# A minibinder interface on a YwqK family antitoxin

The target was a YwqK family toxin-antitoxin system antitoxin from a Verrucomicrobiales bacterium, possibly a single domain of the protein. Its site comprised β-strands with their connecting loops, an adjoining helix and a long glycine-rich stretch. The binder was a 63-residue minibinder with three helices.

Target sequence: MVAGCASAEFAANKQKVTRYEPKLEKKANGLYYAAGQDKPHTGTHTAWYANGELAWVGHMKGGVRHGEYTQWRAVKDLLHVKGQYKDGERDGDWGQWYFNGHKEMTSTYTKGKAGNIVYYSEDGEVTPHSVYLAKLHRRINKERRQSDWLQSAGDSQGAMGYLGGGGGGFDGGSIGLPGGGSASDYHNSTIGK

Starting binder: MTDKEALDDLFFFSMDIQEIRMERIGTIGFTEEDIAEIKKKAKELGEKYPIIKDLLEVALKEL

All structures and binding changes described here came from computation, not from observation. Each mutant was compared with the parent sequence, meaning the best design up to that point, and changes always refer to binder residues.

## The first helix and the target's strands

Asp8Trp: predicted binding deteriorated relative to the parent sequence. In the first helix, Asp8 had rested on target Ile117 and hydrogen-bonded to Tyr119. Tryptophan instead lay across target Trp94, Gln96, Met105 and Tyr109, and the binder shifted, costing its Lys4 hydrogen bonds to Asn116 and His129. The broader contact apparently did not repay the lost polar anchors.

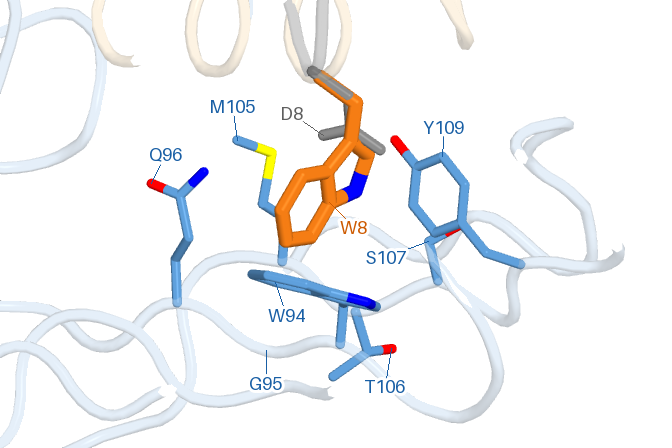
Asp8Trp near target Trp94, Met105 and Tyr109, with the old binder overlaid on the new pose, the old side chain gray, the new one orange and target residues blue. Dashes in these pictures mark polar contacts in a single prediction; the text goes by what most predictions agree on, which may be fewer bonds.

The complex bearing Lys4Arg + Leu10Lys + Gln18Met + Ile25Val was likely looser than that of the parent sequence. Arg4 lacked lysine's bond to target Asn116, and Lys10 gave up leucine's contact with target Leu163. Met18 reached target Tyr69, while Val25 exchanged target Tyr186 for Val17, Tyr20 and Trp56. No single change could be blamed.

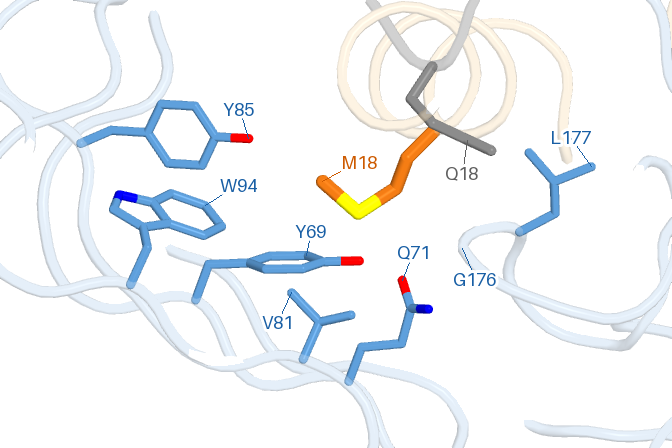
Gln18Met with target Tyr69, Gln71, Val81 and Trp94.

In the Phe11Gln + Gln18Asn mutant, predicted recognition of the target improved. Gln11 retained phenylalanine's contacts with target Met105 and Ile117 and traded Pro178 for Tyr119, while Asn18 moved from target Gly181 to Phe170. Binder Met15 now reached target Trp94, and binder Glu19 hydrogen-bonded to Tyr85. The smaller side chains may have let the helix settle better, and both were carried forward.

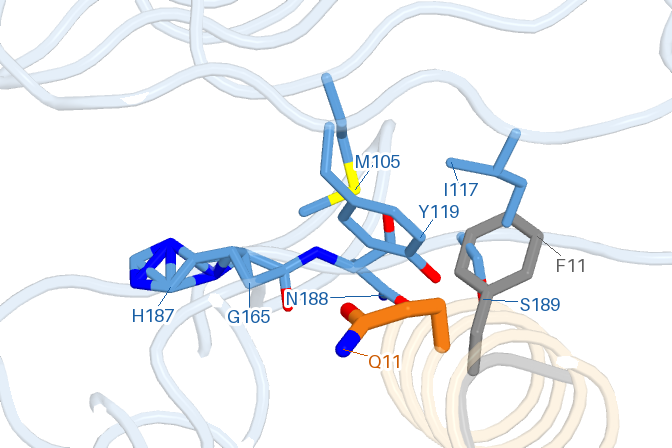
Phe11Gln with target Met105, Ile117 and Tyr119.

In the presence of Asp8Asn + Gln11Leu + Ser14Arg + Ile17Tyr, modelled binding appeared greatly diminished. No reliable pose emerged, so the new contacts were unknown. The changes removed the charge of Asp8, the partner of target Tyr119, and put bulky residues at positions 14 and 17, which had faced target Gly166 and Met160. Crowding was one possible cause.

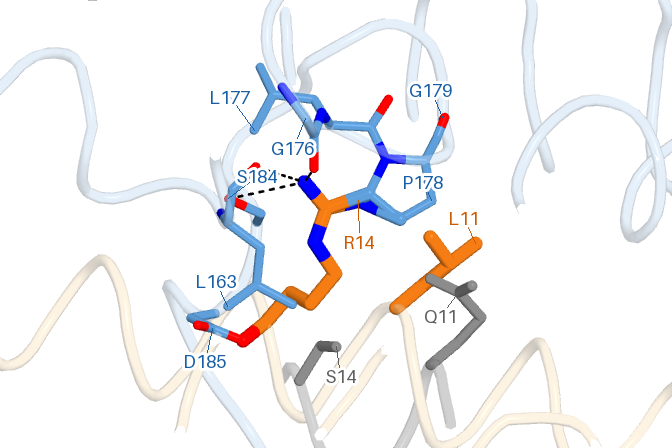
Ser14Arg and Gln11Leu with target Leu163, Leu177 and Pro178.

Given Phe12Ile, the mutant was expected to surpass the parent sequence in binding. Phenylalanine had touched target Ala114 and Ile117, whereas isoleucine touched only Ala114. In the adjusted pose, the backbone of binder Met15 gained a hydrogen bond to target Arg90. A compact hydrophobic residue may have allowed a better approach, and Ile12 was retained.

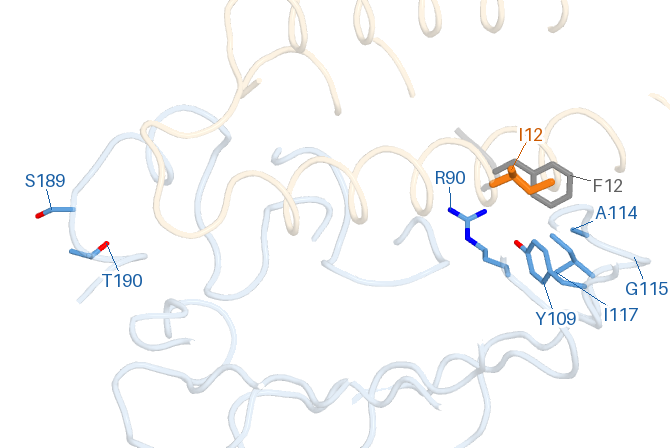
Phe12Ile with target Arg90, Tyr109, Ala114 and Ile117.

Lys4Tyr made predicted binding much weaker. Both residues lay against target His129, but only lysine hydrogen-bonded to target Asn116 and the Ile117 backbone. Binder Leu7 also lost target Leu133. New contacts elsewhere did not compensate, suggesting that the flexible, amine-tipped side chain anchored this end of the helix.

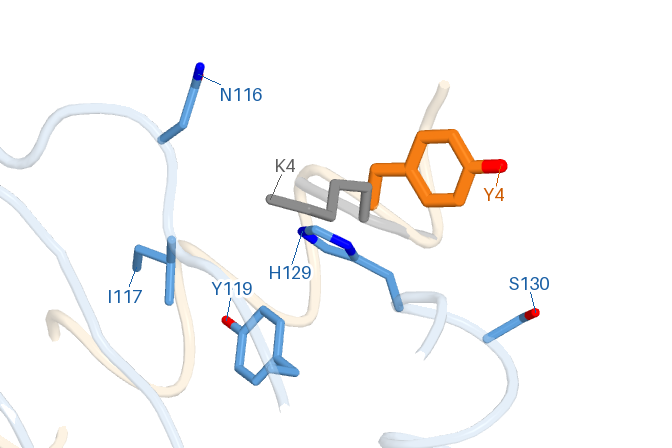
Lys4Tyr with target Asn116, Ile117 and His129.

## The third helix and the target's helix

Leu55Arg: computed binding deteriorated sharply. In the third helix, Leu55 had fitted against target Leu136, His137 and Ile140. Arginine hydrogen-bonded to His137 but lost Leu136, and binder Ile51 and Asp54 both lost their own bonds to that histidine. This largely nonpolar patch seemed poorly suited to a long, charged side chain.

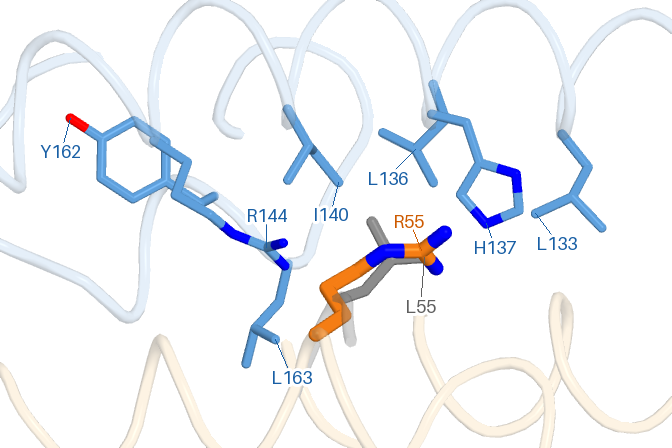
Leu55Arg with target Leu136, His137 and Ile140.

## Along the length of the first helix

The complex bearing Lys4Trp + Leu7Tyr + Ser14Leu + Arg21Val was likely far looser than that of the parent sequence. Its geometry could not be modelled with confidence. The changes removed the hydrogen-bonding groups of Lys4 and of Ser14, which had bonded to the target Gly169 backbone. They also enlarged Leu7, nestled among target Tyr119, His129, Tyr132 and Leu133, and shortened Arg21, which had reached target Pro178 and Tyr186. Any of these could have contributed.

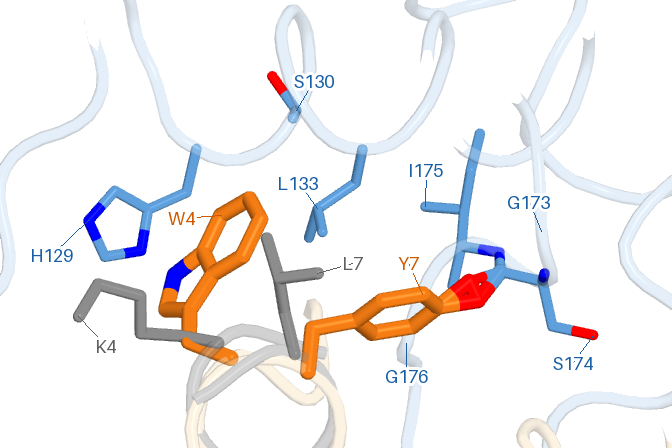
Leu7Tyr and Lys4Trp with target His129, Ser130 and Leu133.

In the Met15Asp + Glu23Val mutant, predicted recognition was much poorer. No dependable pose was found. Met15 had lain against target Arg90, Trp94 and Tyr109, and Glu23 had formed a salt bridge with target Lys26 and a hydrogen bond with Tyr32. Aspartate would cover aromatic rings poorly, and valine could make neither polar interaction.

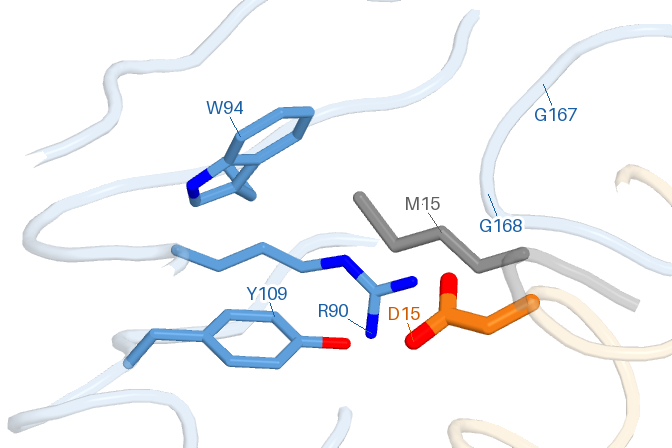
Met15Asp, overlaid on the earlier design's pose, with target Arg90, Trp94 and Tyr109.

In the presence of Met15Arg + Glu19Leu + Asp54Glu + Glu62Val, computed binding appeared severely diminished. Here too the pose was uncertain. Arg15 would bring a positive charge beside target Arg90, just as Leu19 removed a salt bridge to that residue and a hydrogen bond to target Tyr85. This was a plausible cause, although Asp54, bonded to target His137, and the barely engaged Glu62 also changed.

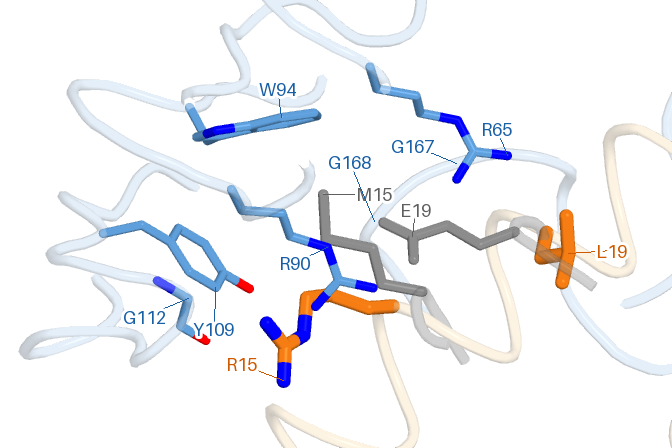
Met15Arg and Glu19Leu, overlaid on the earlier design's pose, with target Arg65, Arg90, Trp94 and Tyr109.

Given Glu23Leu, the mutant was expected to roughly equal the parent sequence, which was kept. Leucine gave up the polar bonds to target Lys26 and Tyr32 but lay against Tyr32 and Arg65, while binder Met15 gained target Val81. Packing may have offset the lost bonds. The salt bridge thus seemed dispensable, pointing tentatively to Met15Asp as the main fault in the earlier pair.

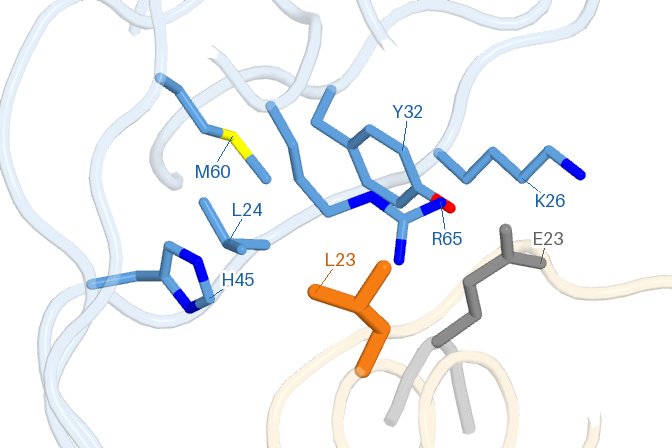
Glu23Leu with target Lys26, Tyr32 and Arg65.

## The first helix, its following loop and the C-terminal region

Gln11Phe + Ile25Asp + Ile28Leu + Gly29Ser made predicted binding weaker. Phe11 kept target Met105 but lost Tyr119. Ile25 had packed among target Tyr20, Trp56 and Tyr186, whereas aspartate only grazed Tyr20. In the loop, Leu28 lost a backbone bond to target His187, and position 29 remained unengaged. Withdrawing a hydrophobic residue from an aromatic cluster probably contributed.

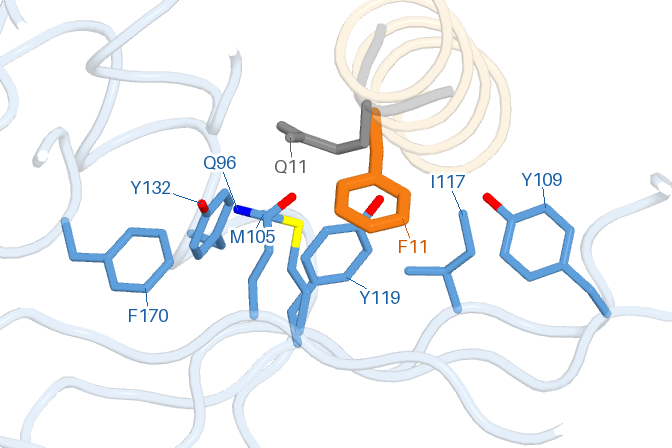
Gln11Phe with target Gln96, Met105 and Tyr119.

Met15Phe + Glu23Asp + Phe30Gly + Glu62Asn: predicted binding improved over the parent sequence. Phe15 kept target Arg90 and Trp94 and exchanged Tyr109 for Val81, Met105 and Pro178. Asp23 preserved the bonds to target Lys26 and Tyr32 and added a salt bridge to Arg65, while Gly30 gave up phenylalanine's contact with target Ala183.

At the end of the third helix, where glutamate had made little contact, Asn62 hydrogen-bonded to the backbone of target Gly172, Gly173, Pro178 and Gly179. An amide can both donate and accept hydrogen bonds, which suits exposed backbone. The credit could not be divided, and all four changes were carried forward.

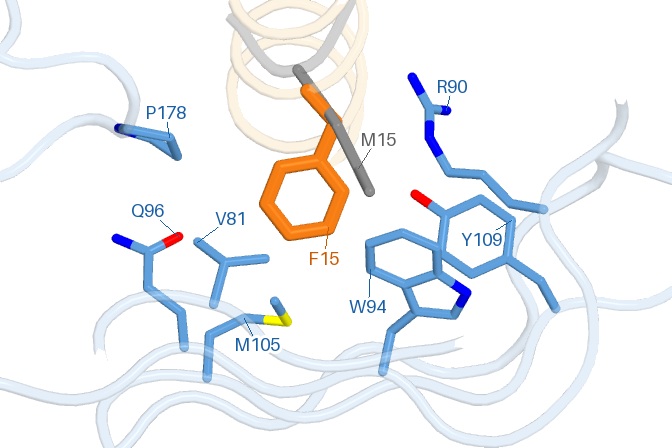
Met15Phe with target Val81, Arg90, Trp94, Met105 and Pro178.

The complex bearing Ile25Asn + Leu63Val was likely looser than that of the parent sequence. Asn25 lost isoleucine's packing against target Val17, Trp56, Ala183 and Tyr186. Val63 lost a backbone bond to target Ser184, and neighbouring binder Asn62 released Gly172. Either change could have been responsible.

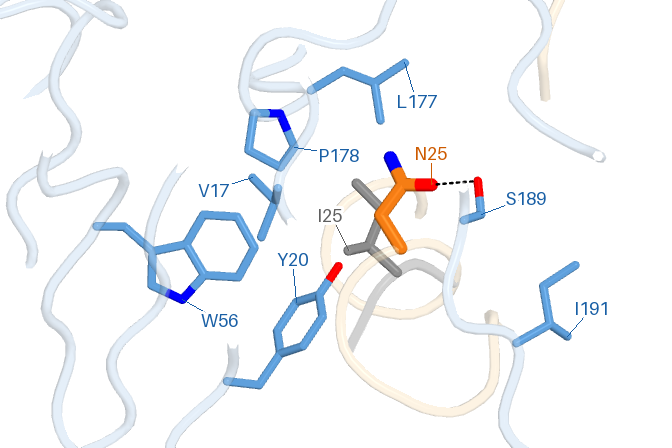
Ile25Asn with target Val17, Tyr20 and Trp56.

In the Thr27Trp + Gly30Glu + Asn62Thr + Leu63Thr mutant, modelled recognition was far poorer. Trp27 bonded to the target Leu24 backbone but lost threonine's contacts with Lys26 and Tyr32, and Glu30 found no stable partner. Neither Thr62 nor Thr63 held the target, so the loss of the C-terminal hydrogen-bond network was a likely contributor.

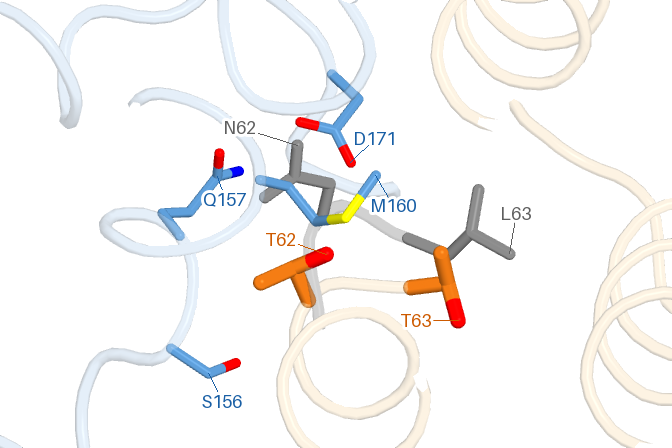
Asn62Thr and Leu63Thr, with the old binder overlaid on the new pose, near target Ser156, Gln157, Met160 and Asp171.

In the presence of Asp54Ser, predicted binding appeared essentially unaffected, and the change was not adopted. By this stage Asp54 only brushed target Ile140 and Arg144, and serine was similarly peripheral. Binder Glu19 gained a salt bridge to target Arg65 while binder Asn62 lost some contacts. The side chain at position 54 seemed to matter little in this pose.

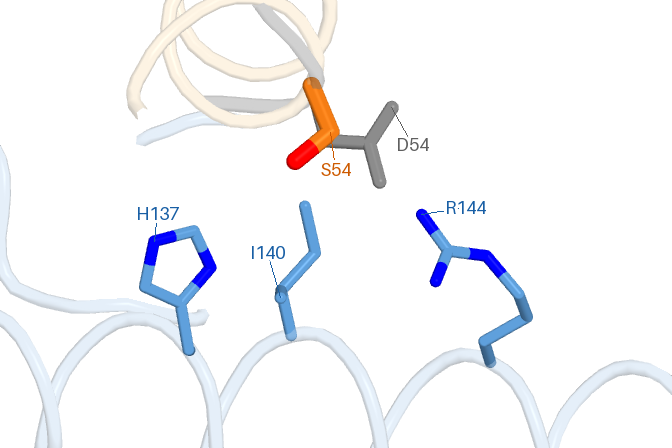
Asp54Ser with target His137, Ile140 and Arg144.

Given Asn18Gln + Ile25Asp + Ile28Leu + Ile51Val, the mutant was expected to fall short of the parent sequence. The longer Gln18 lost asparagine's hydrogen bonds to target Gln71 and Gly179. Asp25 bonded through its backbone to target Tyr20 but abandoned the hydrophobic cluster, and Val51 no longer reached target Leu133. New packing of Leu28 on target Leu24 and Tyr32 apparently could not compensate.

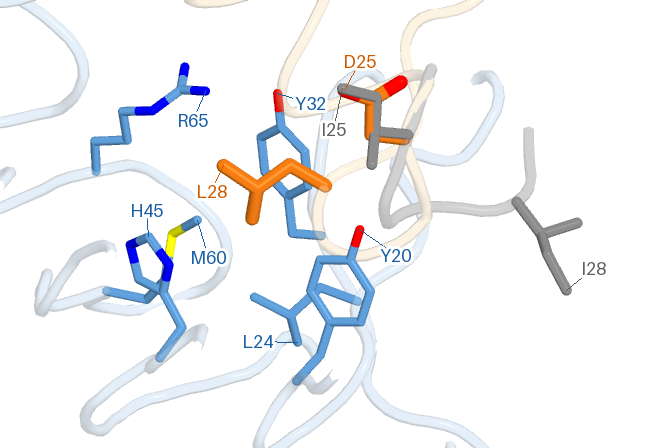
Ile28Leu and Ile25Asp, with the old binder overlaid on the new pose, near target Tyr20, Leu24 and Tyr32.

## The interface as a whole

The best design overall carried Phe11Gln + Phe12Ile + Met15Phe + Gln18Asn + Glu23Asp + Phe30Gly + Glu62Asn. It was predicted to bind far better than the starting binder, and its interface was modelled with confidence.

Final binder: MTDKEALDDLQIFSFDINEIRMDRIGTIGGTEEDIAEIKKKAKELGEKYPIIKDLLEVALKNL

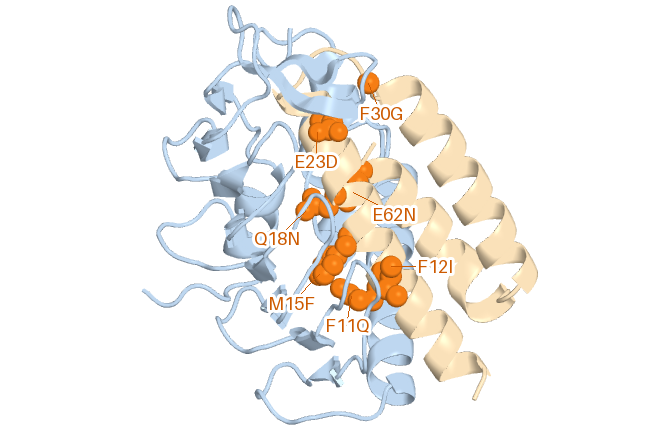
The final complex, with the target pale blue, the binder pale orange and side chains that differ from the start as orange spheres.

The predictions favored a first helix anchored by Lys4 and Asp8 near target Ile117 and Tyr119, with a compact isoleucine at binder position 12 and leucine at 55 against the target's helix. These preferences rested on single changes. Aromatic replacements at 4, 8 or 12 and arginine at 55 were disfavored.

Combined changes suggested, less certainly, phenylalanine at binder position 15 over target Trp94 and Met105, and isoleucine at 25 beside target Trp56 and Tyr186. Glutamine at 11 and asparagine at 18 and 62 supplied hydrogen bonds, the asparagines reaching the target's glycine-rich backbone. Acidic residues at 19 and 23 complemented target Arg90, Lys26 and Arg65, although leucine was tolerated at 23, as was serine at 54. The predictions argued against charge at 15, polar residues at 25, and changes that detached the binder's C-terminus from the target.